A glutamate on a strand of the target, a host attachment protein from Burkholderiales, sits in the middle of this binding site. The starting nanobody curls its CDR2 loop around it, while CDR1 and CDR3 meet a nearby target loop.

Target sequence: MEHPMKKTWIVVADEAIARLLEVDDRILKPVEELTDPDAHAKAAEMRHDAHGRRGNSITASAGEAELHQEGQRFAKQVAQRLAQFHQEGRFSSLKVVAAPRFLGYLRQAWSPQVAGIIADELDKDLVKASFDELEKRLLPAHA

Starting nanobody: EVQLVESGGGVVQPGGSLRLSCVASRITVSNYFMAWYRQTPGNQRDWLATILMLGTTTYADSVKGRFTVSRDNAKNTVYLQMNSLRPEDTALYYCRDENYDYWGQGTLVTVSS

Computed backbone of the complex, before any changes:
């Protein structure tokens, strides 16, 4: 017997980590974690590679362009994974919580189907928040 | 008060292995991002590895393939298995709670003949 599929998910993300969460009666249940293994490496390479040749143009802008492209790639990965879960019928409503720049990348990356079911956006980096903090901030209090 | 206590450091020959432990109190390690860092004198702490809430791991390029982070939730303990150790791995090794920025006091690893 099928029952109504009203399932709300929350994605909490920044440029290095995305947490995919299911809402179940005011409790957040983790579904999946996505990481960009190069996020720290690119920041470290930027520090080491950013001291380009003295007396010439600084290469810091090249490092920023690589970080921008990496953020766009990770956002596409997150969007594609959510599109897969949506096609599987795993959720019907999505709340997006993301660091401001990454939220912009996600907006460019959503499939039309996922974009059409975004119920709310919050431009905050909450990837390190505990489940209790996320539940308190993101789920409505009992009415 | 949250406490992170590292252990397992010591002196080891190049090419050797060590397993570091980080026992946590007042937090449940599977509810947080737990990480390992190391520090040599006069330098900032370098990130090595992180284990996320569901057990997903990520590593710095300098240790990828040689070091493995893991945890035992029943013992509330995070581990760093270090293989193929090199003299440049000599450092004070720290466990960190990435969510609330708690640090252990560190355990010293010396790789020398």
């Amino acid at each position: 017997m099928e029952h109504p599929m009203k399932k709300t998910w929350i994605v909490v993300a920044d440029e290095a980590i995305a947490r995919l969460l299911e809402v179940d009666d005011r409790i957040l249940k983790p579904v999946e974690e996505l990481t960009d293994p190069d996020a720290h490496a690119k920041a470290a390479e930027m520090r080491h590679d950013a001291h380009g040749r003295r007396g010439n143009s600084i290469t810091a802008s090249a490092g920023e362009a690589e970080l921008h492209q990496e953020g766009q790639r990770f956002a596409k990965q997150v969007a594609q994974r959510l599109a897969q879960f949506h096609q599987e019928g795993r959720f019907s409503s999505l709340k997006v919580v993301a660091a401001p720049r990454f939220l912009g990348y996600l907006r460019q990356a959503w499939s039309p189907q996922v974009a059409g079911i975004i119920a709310d956006e919050l431009d905050k980096d909450l990837v390190k928040a505990s489940f209790d903090e996320l539940e308190k901030r993101l789920l409505p209090a009992h009415a | 008060e949250v406490q992170l206590v590292e252990s397992g450091g010591g002196v080891v020959q190049p090419g050797g292995s060590l397993r570091l432990s980080c026992v946590a109190s007042r937090i449940t390690v599977s509810n947080y991002f737990m990480a390992w860092y190391r520090q040599t004198p006069g330098n900032q702490r370098d990130w090595l590895a992180t284990i996320l809430m569901l057990g997903t791991t990520t590593y710095a390029d300098s240790v990828k393939g040689r070091f493995t982070v893991s945890r035992d939730n029943a013992k509330n303990t995070v581990y760093l298995q270090m293989n193929s150790l090199r003299p440049e791995d000599t450092a004070l090794y720290y466990c960190r709670d990435e969510n609330y920025d708690y640090w252990g006091q560190g355990t010293l690893v010396t790789v020398s003949s």

All structures and outcomes here are predictions from a model, and none has been checked by experiment. Numbering runs sequentially along each chain and follows no antibody scheme. Each variant is built on the running best, initially the starting design, and its substitutions are kept only if it ranks higher.

## Lysine at 56

Lysine in place of Thr56, in CDR2, is predicted to diminish binding sharply. The threonine rests against the target's Glu33 and hydrogen-bonds to it, whereas the variant cannot be placed reliably. An opposite charge apparently cannot make up for a short side chain's close fit.

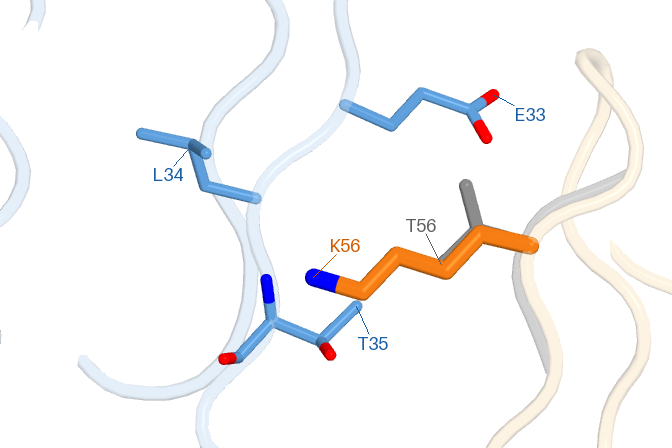
Lysine (orange) in place of Thr56 (gray), overlaid on the earlier pose, with target Glu33 and Thr35 in blue. Dashes in these pictures mark polar contacts in a single prediction; the text counts only contacts that most of the models share.

## Aspartate at 99

With aspartate in place of Asn99, in CDR3, the design ranks far lower. Asparagine touches the target's Lys128 and hydrogen-bonds to its backbone; the variant has no dependable pose. Aspartate is similar in shape, so its negative charge or inability to donate a hydrogen bond may be responsible.

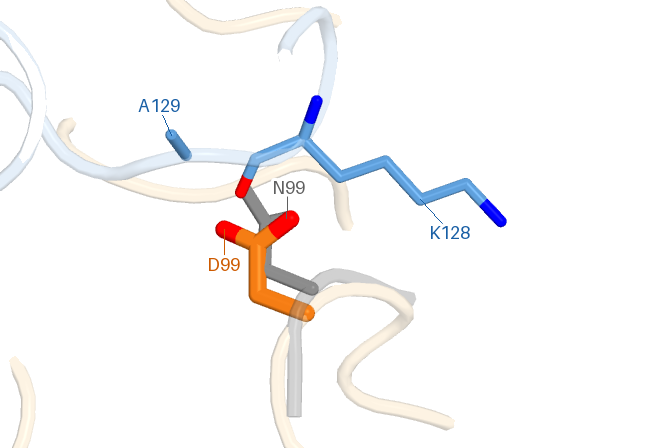
Aspartate in place of Asn99, overlaid on the earlier pose beside target Lys128 and Ala129.

## Tryptophan at 100

Tryptophan in place of Tyr100, also in CDR3, is expected to give a much weaker binder. Tyrosine hydrogen-bonds to the target's Glu133, but with tryptophan the docking becomes uncertain. The larger ring system may not fit here.

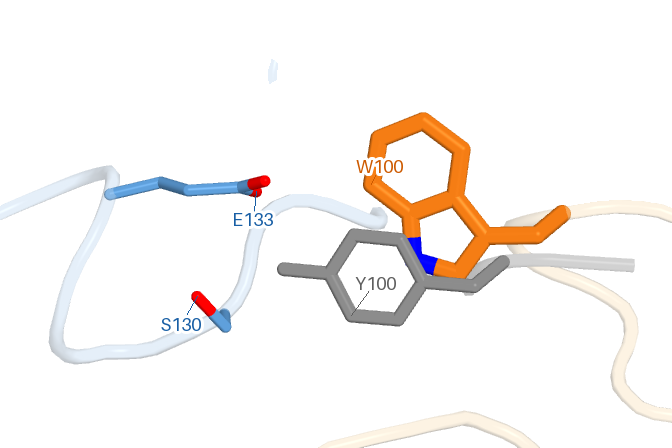
Tryptophan in place of Tyr100, near target Ser130 and Glu133.

## Arginine at 54

The variant with arginine in place of Leu54, in CDR2, is predicted to bind far worse. Leucine lies against the target's Pro30, Glu32 and Glu33, and its backbone hydrogen-bonds to Glu33. Arginine yields no convincing complex, suggesting that this acidic patch rewards nonpolar packing more than charge pairing.

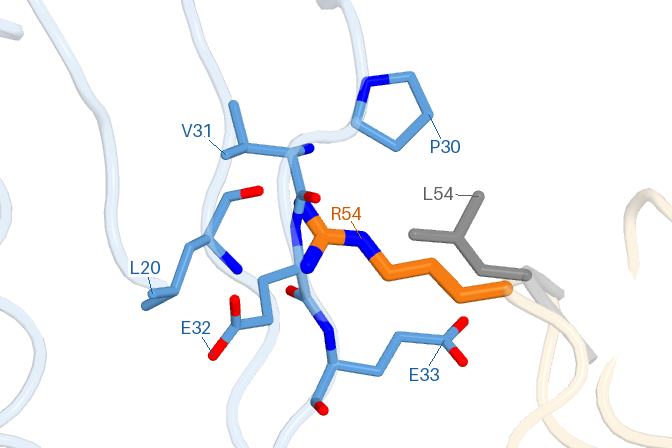
Arginine in place of Leu54, overlaid on the earlier pose near target Pro30, Glu32 and Glu33.

## Leucine at 33

Leucine in place of the binder's Phe33, in CDR1, ranks much lower. The ring covers the target's Ile17, Val127 and Lys128, and without it the model finds no trustworthy pose. Leucine is also hydrophobic, but probably lacks the breadth to span them.

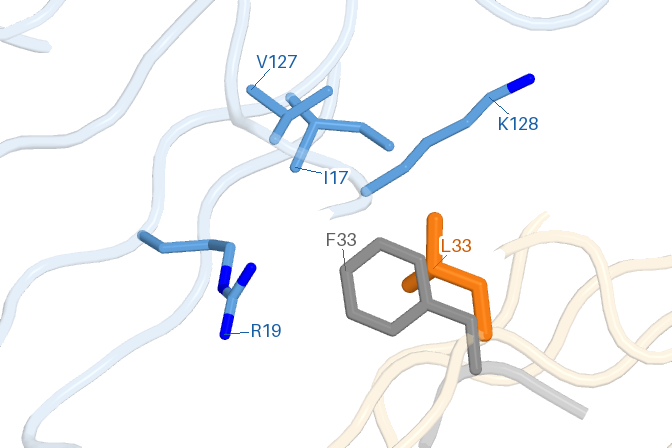
Leucine in place of Phe33, among target Ile17, Arg19, Val127 and Lys128.

## Serines at 55 and 56

Serines in place of both Gly55 and Thr56, in CDR2, are predicted to diminish binding greatly. Glycine only grazes the target's Glu33, while threonine packs and hydrogen-bonds there; the variant's placement is unresolved. Losing glycine's backbone freedom or threonine's methyl group could be the cause, and the two cannot be separated.

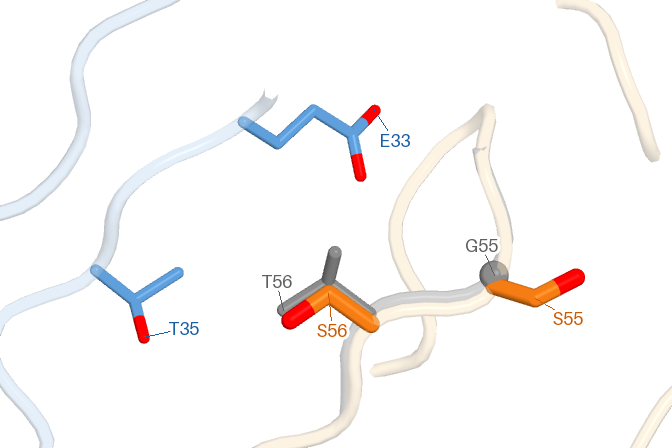
Serines in place of Gly55 and Thr56, overlaid on the earlier pose by target Glu33 and Thr35.

## Arginine at 99, histidine at 100

Arginine in place of Asn99, together with histidine in place of Tyr100, is predicted to boost binding. Arg99 gives up the hydrogen bond to the target's Lys128 backbone, but still leans on that residue and forms a salt bridge with target Glu133. His100 makes no lasting contact, so Glu133 has changed partners within CDR3. The salt bridge plausibly helps, though neither substitution is tested alone. Both enter the running best.

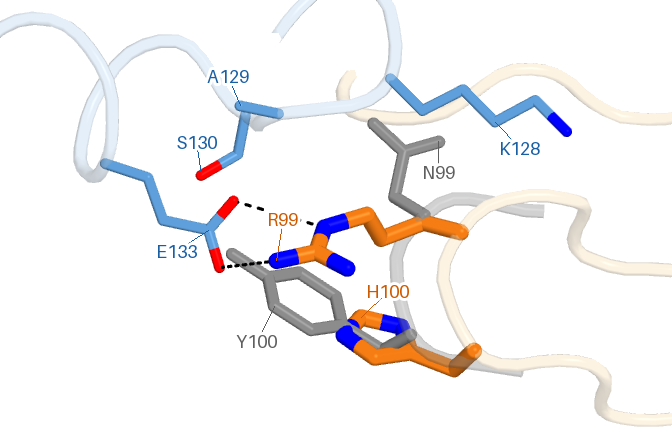
Arginine in place of Asn99 and histidine in place of Tyr100, with target Lys128 and Glu133.

## Isoleucine at 50

Isoleucine in place of Thr50, in CDR2, ranks about the same. Neither side chain consistently touches the target. A salt bridge appears between the binder's Glu98 and the target's Lys128 without evident benefit, and threonine stays.

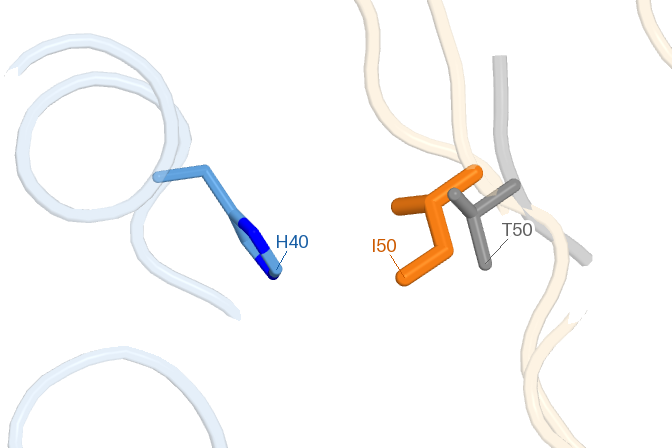
Isoleucine in place of Thr50, near target His40.

## Tyrosine at 53

With tyrosine in place of Met53, in CDR2, the nanobody is predicted to bind worse. Both residues lie against the target's Arg19 and Phe131 and make a backbone hydrogen bond to its Glu33. Tyrosine even adds a hydrogen bond to the backbone of target Ala129, so the contacts do not explain the loss.

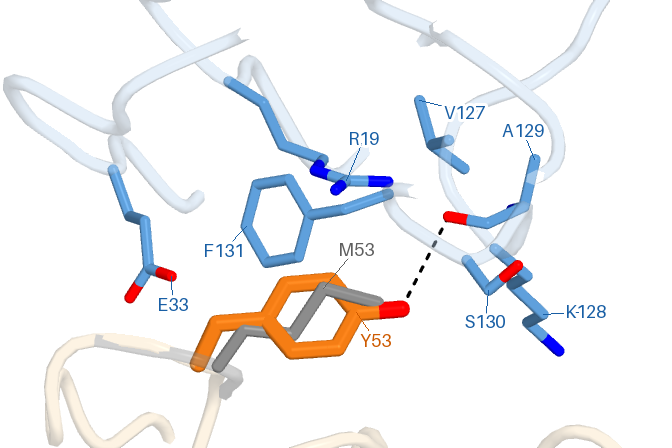
Tyrosine in place of Met53, with target Arg19, Glu33, Ala129 and Phe131.

## Proline at 99

Proline in place of Arg99 ranks lower. It merely brushes the target's Lys128 and Ala129 and cannot form the salt bridge to Glu133. The binder's Glu98 now pairs with target Lys128, but this seems too little to replace arginine's reach and charge.

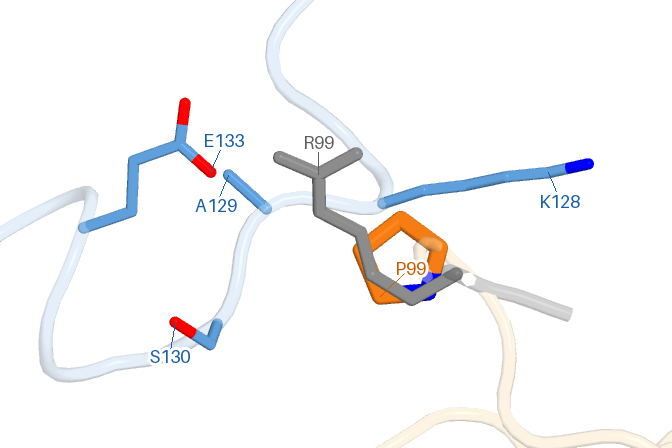
Proline in place of Arg99, beside target Lys128, Ala129 and Glu133.

## Histidine at 56

Histidine in place of Thr56 is expected to make a weaker binder. It keeps the packing and side-chain hydrogen bond with the target's Glu33 but loses the backbone one. Elsewhere, binder Thr58 reaches target Pro37, and binder Asp61 no longer sits close to the like-charged target Asp38. The bulkier ring may shift how CDR2 sits.

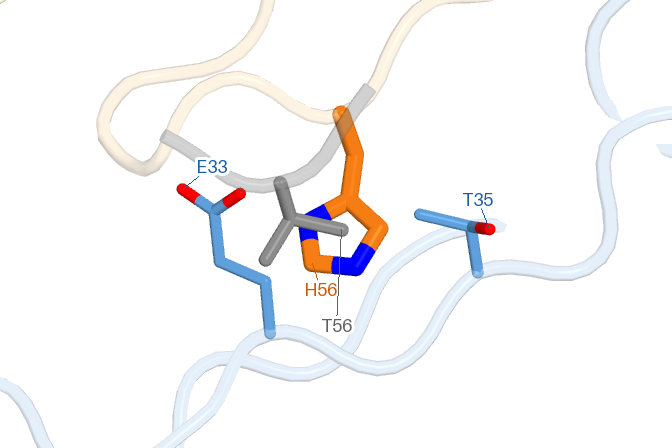
Histidine in place of Thr56, next to target Glu33 and Thr35.

## Glutamate at 54

Glutamate in place of Leu54 is predicted to diminish binding severely. Leucine's fit against the target's Pro30, Glu32 and Glu33 gives way to an uncertain pose. Repulsion may contribute, but since arginine also fares badly, lost nonpolar packing is the likelier shared cause.

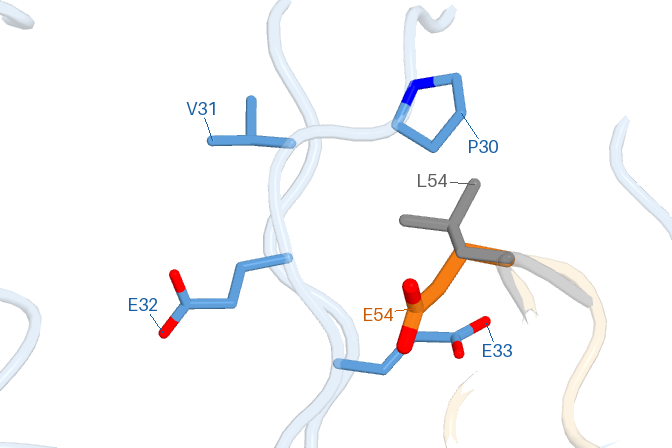
Glutamate in place of Leu54, overlaid on the earlier pose by target Pro30, Glu32 and Glu33.

## Valine at 96

Valine in place of Arg96, at the base of CDR3, is predicted to boost binding greatly. Neither residue keeps contact with the target, so the contacts offer no explanation. One possibility is that a small, uncharged side chain helps the loop settle. This variant becomes the running best.

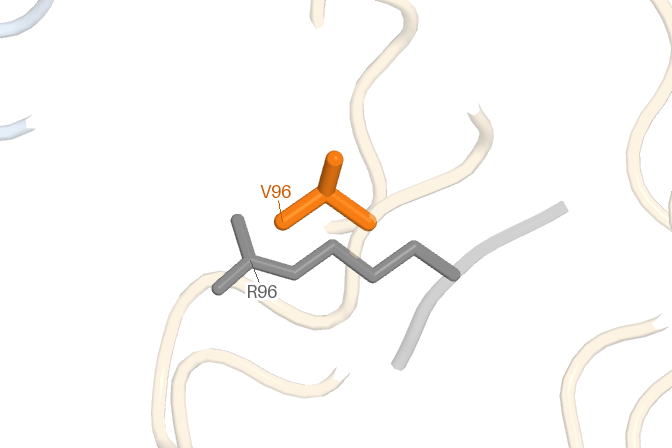
Valine in place of Arg96, with no target residue close enough to show.

## Aspartate at 33

The design with aspartate in place of Phe33 ranks far lower. Packing against the target's Ile17, Val127 and Lys128 is exchanged for a salt bridge with its Arg19 and a like-charge approach to its Glu33. Binder Tyr32 also leaves target Ser130, and binder Glu98 trades packing against target Lys128 for a hydrogen bond to His40. As with leucine, the ring appears hard to replace.

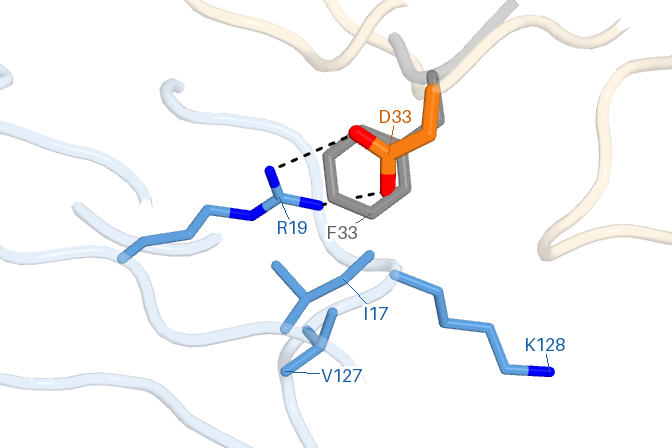
Aspartate in place of Phe33, among target Ile17, Arg19, Val127 and Lys128.

## Isoleucine at 58

With isoleucine in place of Thr58, in CDR2, the nanobody is expected to be a stronger binder. Threonine touches only the target's His40, while isoleucine also reaches Thr35 and Pro37. A slightly larger, nonpolar branched side chain seems to fill this surface better, and it joins the running best.

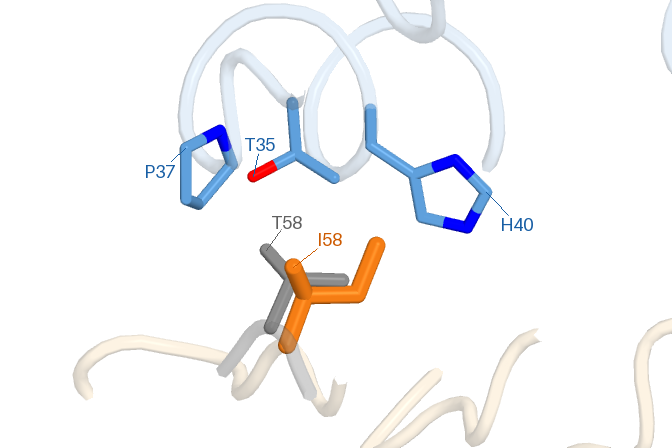
Isoleucine in place of Thr58, with target Thr35, Pro37 and His40.

## Glutamine at 32

The variant carrying glutamine in place of Tyr32, in CDR1, is predicted to bind worse. Tyrosine rests on the target's Ser130, whereas glutamine finds no regular partner. The binder's Glu98 also loses its packing and salt bridge with target Lys128, hinting that the ring helps position CDR3.

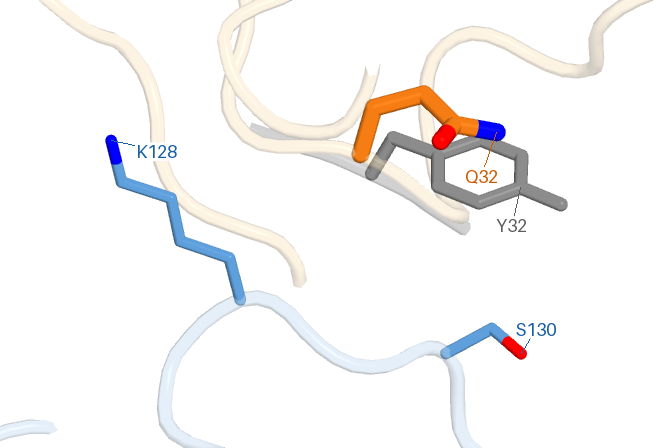
Glutamine in place of Tyr32, near target Lys128 and Ser130.

## Phenylalanine at 58

Phenylalanine in place of Ile58 ranks much lower. It retains contact with the target's Thr35, Pro37 and His40 and adds Ile17, while binder Glu98 gains a hydrogen bond to target His40. These gains leave the drop unexplained, although the ring may be too bulky.

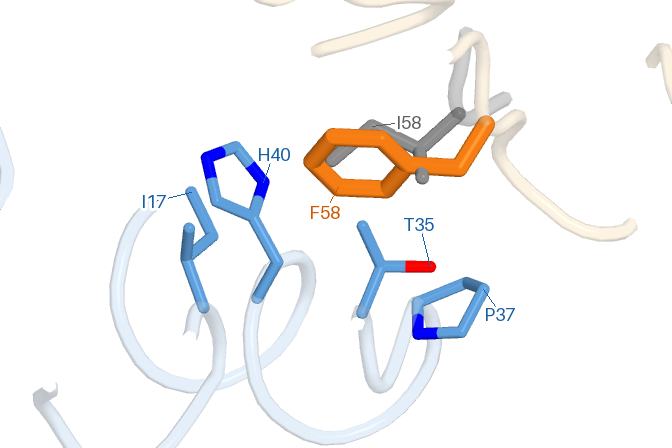
Phenylalanine in place of Ile58, with target Ile17, Thr35, Pro37 and His40.

## What this target wants

The overall best carries Ile58, Val96, Arg99 and His100. It has a confidently modelled interface and is predicted to bind far better than the starting design.

Final nanobody: EVQLVESGGGVVQPGGSLRLSCVASRITVSNYFMAWYRQTPGNQRDWLATILMLGTTIYADSVKGRFTVSRDNAKNTVYLQMNSLRPEDTALYYCVDERHDYWGQGTLVTVSS

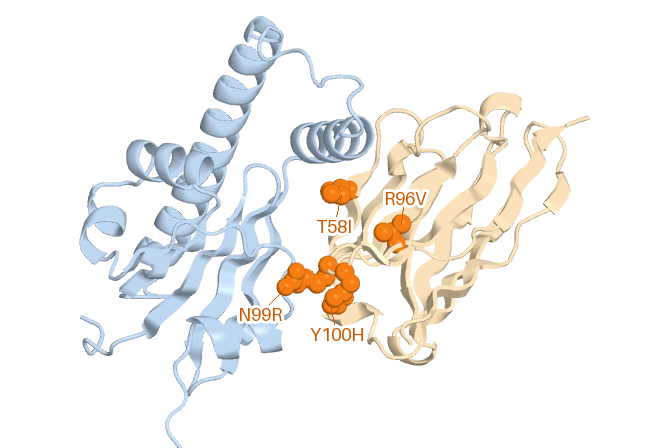
The final complex, with the target pale blue, the binder pale orange and the side chains that differ from the start as orange spheres.

The predictions favor a CDR2 that holds the target's Glu33 through backbone hydrogen bonds, with methionine at binder position 53, nonpolar leucine at 54 and compact threonine at 56. At 58 they favor a medium-sized aliphatic side chain against target Thr35, Pro37 and His40. In CDR1 they prefer aromatic rings: Phe33 over target Ile17, Val127 and Lys128, and Tyr32 on target Ser130. In CDR3 they favor Arg99 paired with target Glu133, tested alongside His100, and valine at 96 despite its lack of direct contact.

They disfavor either charge at binder position 54, long or bulky residues at 56, aromatic rings at 53 and 58, aspartate or proline at 99, and tryptophan at 100. On this surface, an added contact or a promising charge pair is not enough to improve predicted binding, especially when it costs a side chain that already fits.